Refining a minibinder against methylmalonyl-CoA epimerase

The target is a methylmalonyl-CoA epimerase from the Bacteroidota/Chlorobiota group, possibly one domain of the full protein. Its site is made of short helices, loops and strand segments, and mixes charged and nonpolar side chains.

Target sequence: MIRLEHIGIAVRDARAVATLYEQLLGHGPYKAETVEREGVRTHFIQAGTAKLELLEALGPDSPVAKYLERRGEGLHHLAFEVDDIHAEMQRLRDLGFTPLSDEPRPGADGKLIFFLHPKQTHGVLVEFCQSVDAGS

Starting binder, 93 residues: REIRVSDEEARRLEDLARELLERMERLGEPSSSSYSLKRFLEIYEESKDRVKRAVRRFMKVFGISSVEELIEELRRDIDLIFDLAMFAENEPR

Backbone model:
Amino acid sequence: MIRLEHIGIAVRDARAVATLYEQLLGHGPYKAETVEREGVRTHFIQAGTAKLELLEALGPDSPVAKYLERRGEGLHHLAFEVDDIHAEMQRLRDLGFTPLSDEPRPGADGKLIFFLHPKQTHGVLVEFCQSVDAGS
Amino acid sequence: REIRVSDEEARRLEDLARELLERMERLGEPSSSSYSLKRFLEIYEESKDRVKRAVRRFMKVFGISSVEELIEELRRDIDLIFDLAMFAENEPR
């Protein structure tokens, strides 16, 4: 089963944008997670069965900071949750896609992830993710 | 047809990245292209093999058939370094 898990939004000021989405949706972020090695602080807002992720750079070397300088604030990526990320990666290769990596890797929120570059998707950075269960 | 990136070809990309970074630093303040060039160089210094794998994958996705063509494309459009650095950052160690 494939479902929309989250939409990532690159932001310069997560507090201001969280306030905006609180006005739009009726509630703000329920948690934040800082991943120092990736230079990002992610704020999570529930949107039905999916989430919004506000992506705030920790410093100028962050991939999010580079995105902000090049593109400004806005939609950064779509993420689809799958039941078996290794099988999904192979399925996409069989269809002719080339993921950004040979293997899934750890991402935020306890997920394994991989990406498809926008060149292959009509301009959208697409993430596939799987929750990592304890005891898997 | 499998795209391959030799050690010599990877070094030519390193040399290009250094040349472009030095030129941008002489001309003004660092930009996001400067940071992407620096990141590409950092990853190259850490692991040449990681860069070779990333460049091969980038070339396949972007329909670039040789490193010489990639060098020409980077000279025409430095913003392409953002995408190349993204491939390098996502390549497993």

The binder's helix 2 lies near target P60, K66 and E69, helix 3 near target T98, D102 and K119, and helix 5 near target R70, L100 and H117. All substitutions are in the binder, and each round is built on and compared with the running best, initially the starting design. Every structure and outcome here is computed rather than measured, so real binding may differ.

1. The first round is K60R/F82L/F87L/P92N. Binder K60 grazes target T98, F82 rests on target R70, F87 on target L100 and H117, and P92 on target S101. The variant ranks level with the start, which remains the running best. R60 settles against T98, but L82 makes only faint contact, L87 keeps just L100 and N92 finds no steady partner. Gains and losses may cancel.

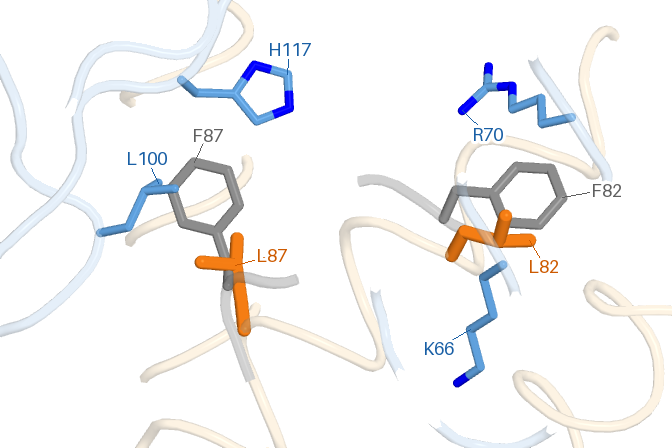
F87L and F82L near target K66, R70, L100 and H117, with old side chains gray, new ones orange and target residues blue. Each close-up shows one of several predicted models, with close polar atoms joined by dashes; the text counts only contacts that most of the models share.

2. S32P changes a helix 2 serine that lies against target K66 and E69 and hydrogen bonds to E69 through its backbone. The variant scores below the running best and cannot be placed reliably. Proline has no amide hydrogen and restricts the backbone, so it may disturb that bond or the local helix.

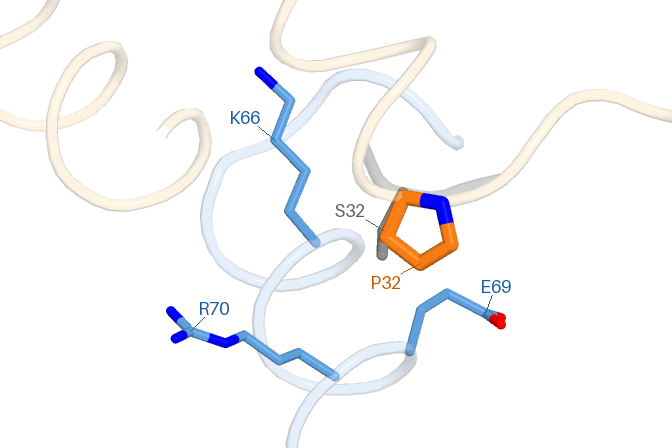
S32P with target K66, E69 and R70.

3. E89D shortens a helix 5 glutamate that forms a salt bridge with target K66. The ranking is essentially unchanged, and the substitution is not kept. D89 loses the bridge and only brushes target P63, suggesting that this ion pair contributes little.

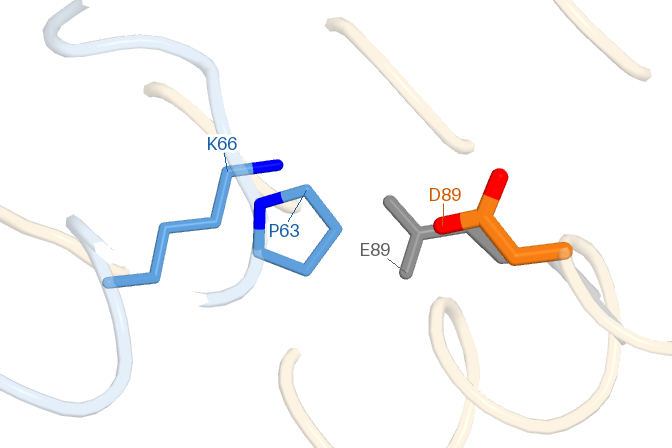
E89D with target P63 and K66.

4. Next comes S31M/F62I/F87Y/N90M. Binder S31 skims target E69, F62 meets target H117 and K119, F87 covers target L100 and H117, and N90 touches target L100 and hydrogen bonds to target R105. The variant ranks far worse, with no dependable docking. Losing the F62 ring or the N90 amide could matter, but no single cause can be isolated.

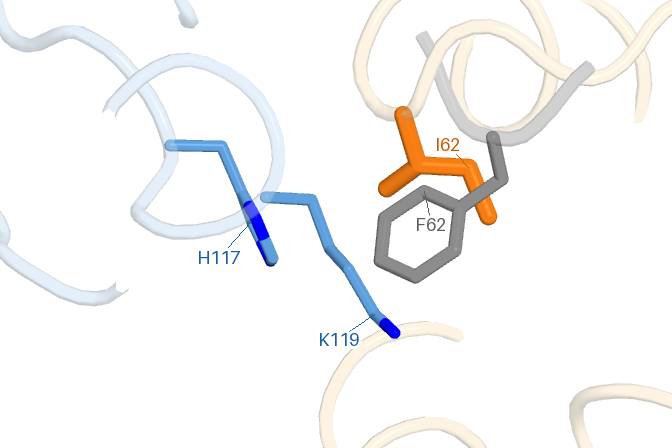
F62I with target H117 and K119.

5. D79E/E89D lengthens binder D79, which hardly reaches target R70, and shortens E89, the partner of target K66. The pair is predicted to be harmless but no improvement, so the start stays. E79 gains a salt bridge with R70 while D89 gives up the one with K66, apparently an even trade.

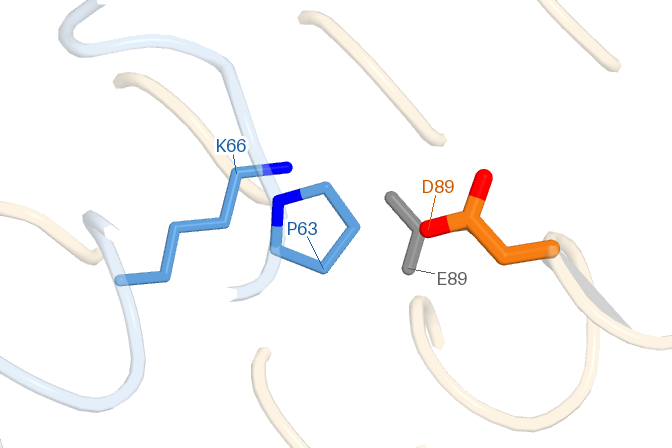
E89D beside target P63 and K66.

6. D83E adds a methylene to a helix 5 aspartate that forms a salt bridge with target R70 and a hydrogen bond with target H117. It underperforms in silico, and its placement becomes uncertain. Since the charge is unchanged, the position probably needs a carboxylate at aspartate's particular reach.

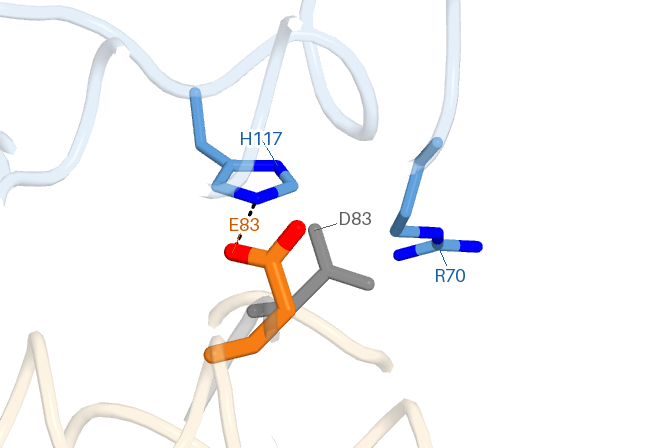
D83E with target R70 and H117.

7. E91Q neutralizes a loop glutamate that sits close to the like charge of target D102. The modelled interface improves, and this becomes the running best. Q91 hydrogen bonds to the backbone of target L100 and rests on target S101, while binder R56 gains a salt bridge with D102. The amide likely helps by removing repulsion and supplying a hydrogen bond donor.

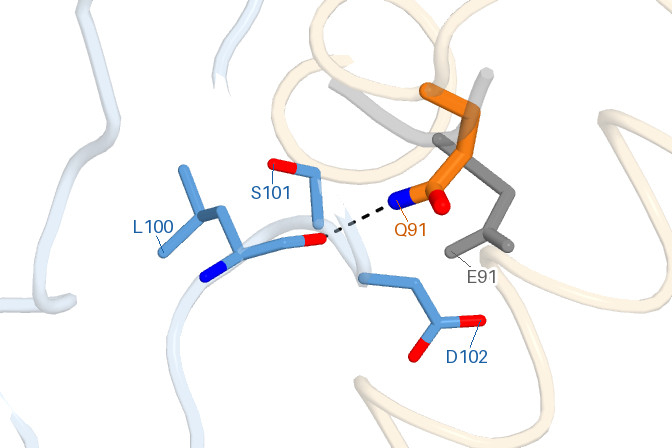
E91Q with target L100, S101 and D102.

8. S31Q/D83P/F87I/E89D alters binder S31, lightly touching target E69; D83, bonded to target H117; F87, against target L100 and H117; and E89, now only near target P63 and R105. The combination scores far below the running best and yields no trustworthy pose. A proline inside helix 5, replacing the D83 carboxylate, is a plausible but unproven culprit.

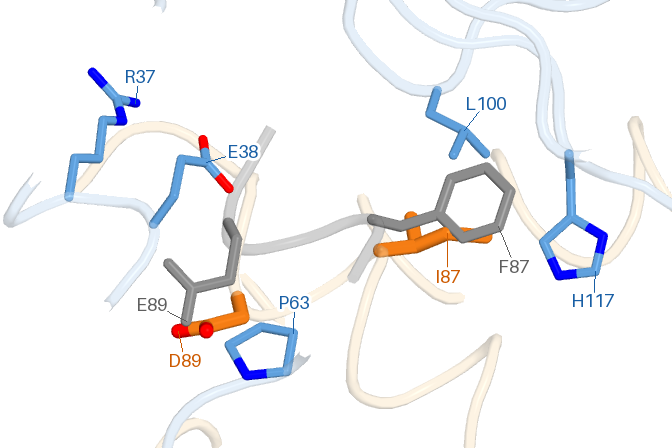
E89D and F87I with target R37, E38, P63, L100 and H117.

9. R57N/F82V shrinks two side chains. Binder R57 lies along target T98, S101 and D102, forming a salt bridge with D102, and F82 lies on target K66 and R70. The variant outperforms the running best by a wide margin in silico and replaces it. N57 keeps T98 and hydrogen bonds to D102, and V82 keeps the phenylalanine's partners. Binder Q91 now also bonds to D102, and binder S36 to K66. Less bulk may let the surfaces settle together, though the credit cannot be divided.

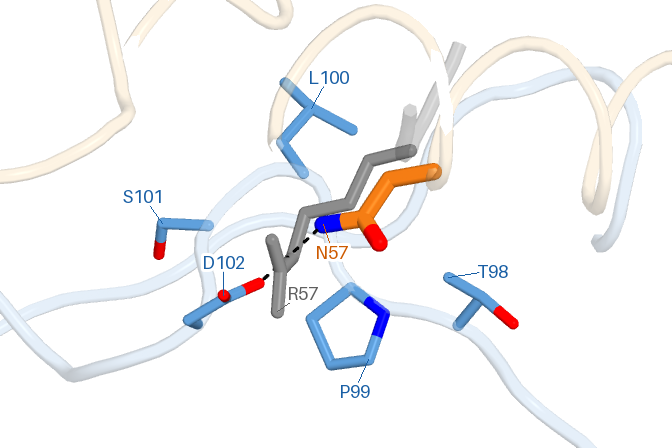
R57N with target T98, P99, L100, S101 and D102.

10. Y35F/F62W/D79F/Q91H puts new rings at four positions. Binder Y35 rests on target P60 and D61, F62 on target H117 and K119, D79 now pairs with target R70, and Q91 bonds to the target's L100 and D102 backbone and D102 side chain. The variant ranks worse. F35 and W62 keep their neighbors, and H91 keeps the backbone bonds but not the side-chain one. F79 has no steady contact, and binder V82 leaves R70. The lost polar pairings may explain the decline.

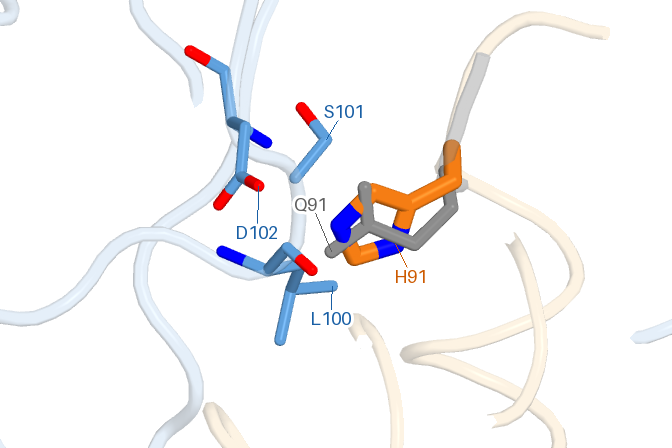
Q91H with target L100, S101 and D102.

11. D79E alone lengthens the aspartate paired with target R70. The modelled interface deteriorates. E79 scarcely meets R70, and binder S32, Y35 and E89 lose contacts with target E69, P60 and K66 respectively. Glutamate did make this bridge in round 5, so the suitable length seems to depend on how the surrounding design sits.

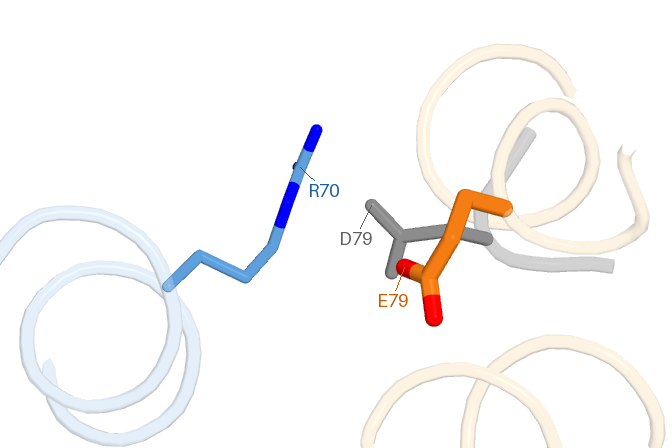
D79E with target R70.

12. N57Y/V61L enlarges two helix 3 residues. Binder N57 touches target T98 and bonds to target D102, and V61 nestles among target T98, K119 and Q120. The pair is predicted to be very harmful, leaving the binding mode unresolved. Either larger side chain could crowd the surface around T98.

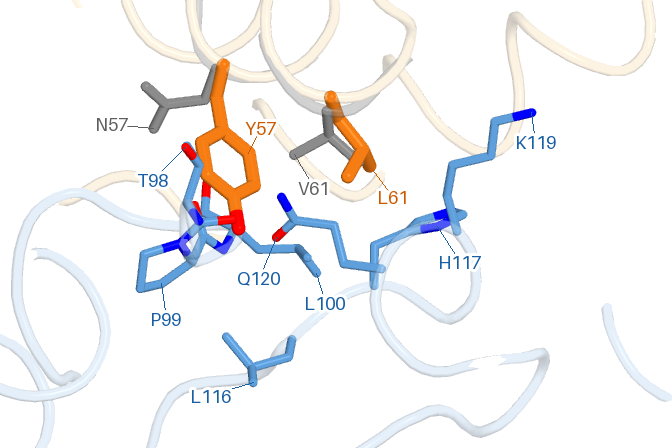
N57Y and V61L, overlaid on the earlier design's pose, with target T98, P99, L100, L116, H117, K119 and Q120.

13. D83M puts a nonpolar chain in place of the aspartate linking target R70 and H117. The variant scores far below the running best, and no reliable complex emerges. Methionine cannot form the salt bridge and is a poor hydrogen bond acceptor. With round 6, this suggests that both length and chemistry matter here.

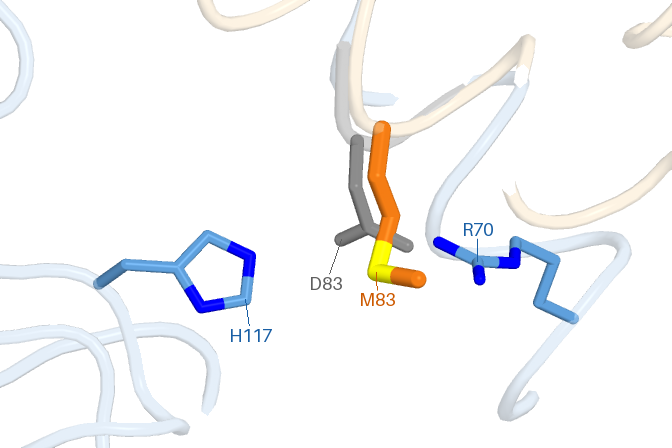
D83M, overlaid on the earlier design's pose, with target R70 and H117.

14. In S31N/S32A/K60R/P92Y, binder S31 grazes target E69, S32 touches target K66 and bonds to E69 through backbone and side chain, K60 rests on target T98, and P92 on target E103. The variant ranks better, and all four substitutions are carried forward. N31 and R60 keep the same neighbors, and A32 retains K66 and the backbone bond. Y92 spreads across target R37, R105 and P106, while binder Q91 lets go of the target L100 backbone. An aromatic ring suits arginine and proline surfaces, making Y92 a likely contributor, though it is not tested alone.

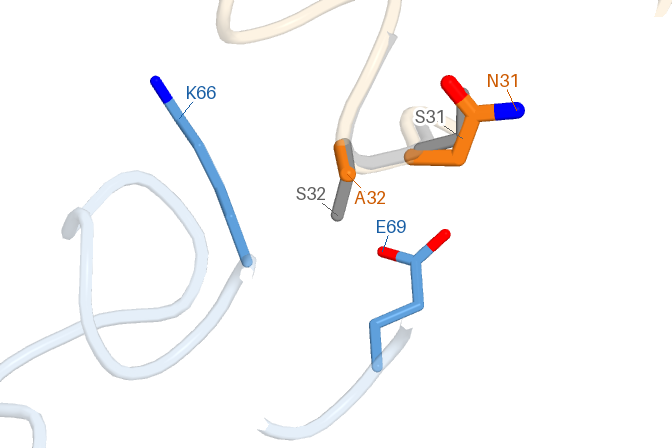
S32A and S31N with target K66 and E69.

15. N31D/S36A/V61L/F62P changes binder N31, at the edge of target E69; S36, bonded to target K66; V61, against target T98, K119 and Q120; and F62, against target H117 and K119. The set underperforms badly in silico, and its position on the target is uncertain. Proline may disrupt helix 3, and V61L is shared with round 12, but neither is singled out.

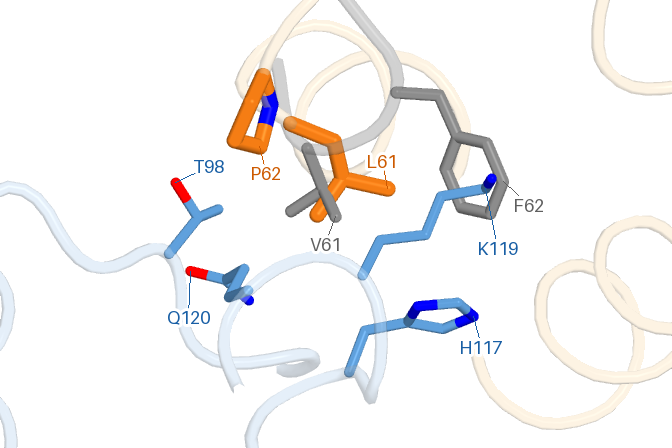
V61L and F62P with target T98, H117, K119 and Q120.

16. N31S/S36A/R60K/Q91A reverts binder N31 and R60, near target E69 and T98, and trims S36 and Q91, which hydrogen bond to target K66 and D102. The modelled interface deteriorates sharply. The reverted residues keep their contacts, but A36 merely touches K66 and A91 only skims target L100. The missing hydrogen bonds are the likeliest explanation.

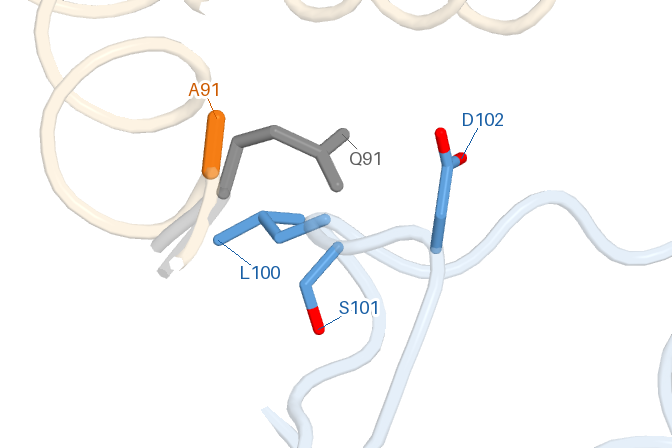
Q91A with target L100, S101 and D102.

17. D83Q/M86Y/N90E/Y92Q reworks helix 5 and the following loop. Binder D83 links target R70 and H117, M86 lies on target L100 and H117, N90 bonds to target R105, and Y92 covers target R37, R105 and P106. The result ranks far worse and lacks a convincing pose. Removing the D83 charge might suffice, judging by round 13, so little can be concluded about the other changes.

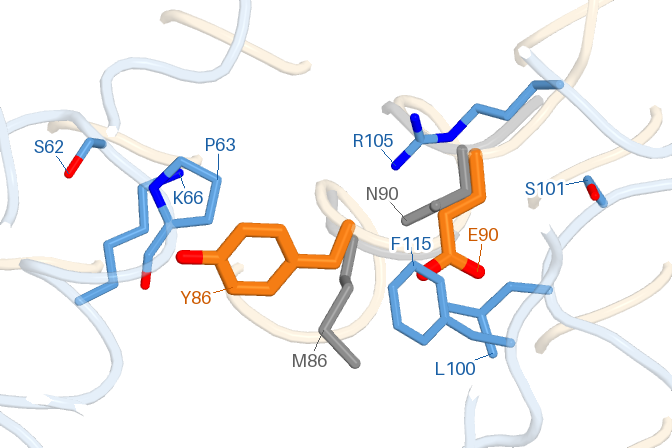
N90E and M86Y, overlaid on the earlier design's pose, with target S62, P63, K66, L100, S101, R105 and F115.

18. S36Q lengthens the helix 2 serine that hydrogen bonds to target K66. It is predicted to be harmful. Q36 bonds to the backbone of target D61 instead, while binder D79 and D83 lose their salt bridges with target R70, and E89 its bridge with K66. The longer side chain may shift the binder enough to separate these pairs.

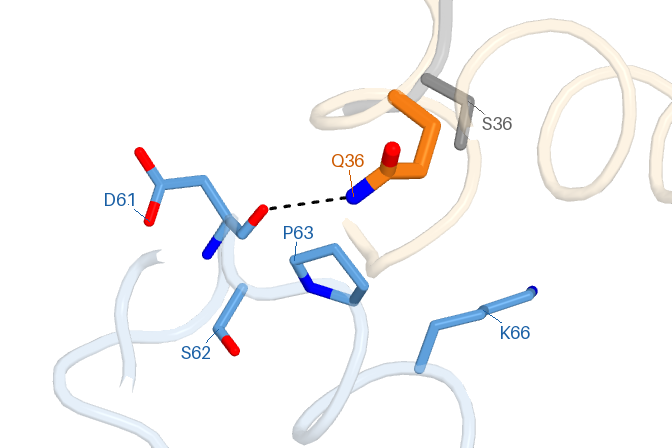
S36Q with target D61, S62, P63 and K66.

19. N31F/D83E/E89F/Y92R replaces binder N31, beside target E69; D83, paired with target R70 and H117; E89, paired with target K66; and Y92, on target R37, R105 and P106. The variant scores far below the running best and cannot be docked with confidence. D83E is already unfavorable alone, and R92 may add repulsion from the target's arginines.

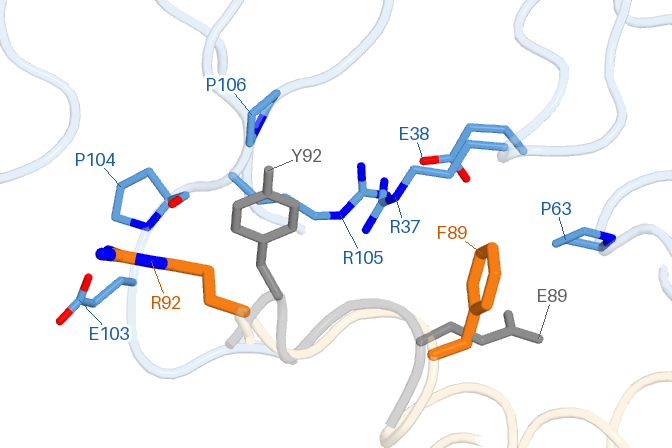
Y92R and E89F, overlaid on the earlier design's pose, with target R37, E38, P63, E103, P104, R105 and P106.

The best design overall comes from round 14 and carries S31N/S32A/R57N/K60R/F82V/E91Q/P92Y. It ranks far better than the start, and its interface is predicted with confidence.

Final sequence: REIRVSDEEARRLEDLARELLERMERLGEPNASSYSLKRFLEIYEESKDRVKRAVRNFMRVFGISSVEELIEELRRDIDLIVDLAMFAENQYR

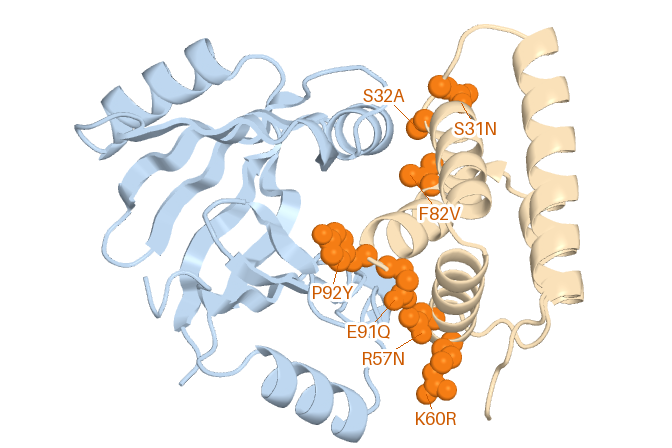
The final complex, with the target pale blue, the binder pale orange and side chains that differ from the start as orange spheres.

The predictions favor a binder that answers the target's charges with side chains of the right length. Aspartate at binder position 83, between target R70 and H117, is the clearest preference, and in the final setting aspartate also suits position 79. Target D102 is best met by hydrogen bond donors and positive charge, supplied by binder Q91, N57, R53 and R56. Target K66 takes a hydrogen bond from the small binder S36, whereas its salt bridge with binder E89 appears dispensable in the starting design.

Nonpolar contact comes from binder M86 and F87 over target L100 and H117, V61 and F62 by target K119, a compact V82 against target K66 and R70, and Y92 on target R37, R105 and P106. These preferences are less certain, since none is tested alone. The predictions argue against an acid at binder position 91, proline at 32, replacing D83 and lengthening S36 or the final design's D79. More tentatively, they discourage extra bulk at 57 and 61 and the loss of hydrogen bonding at 36 and 91.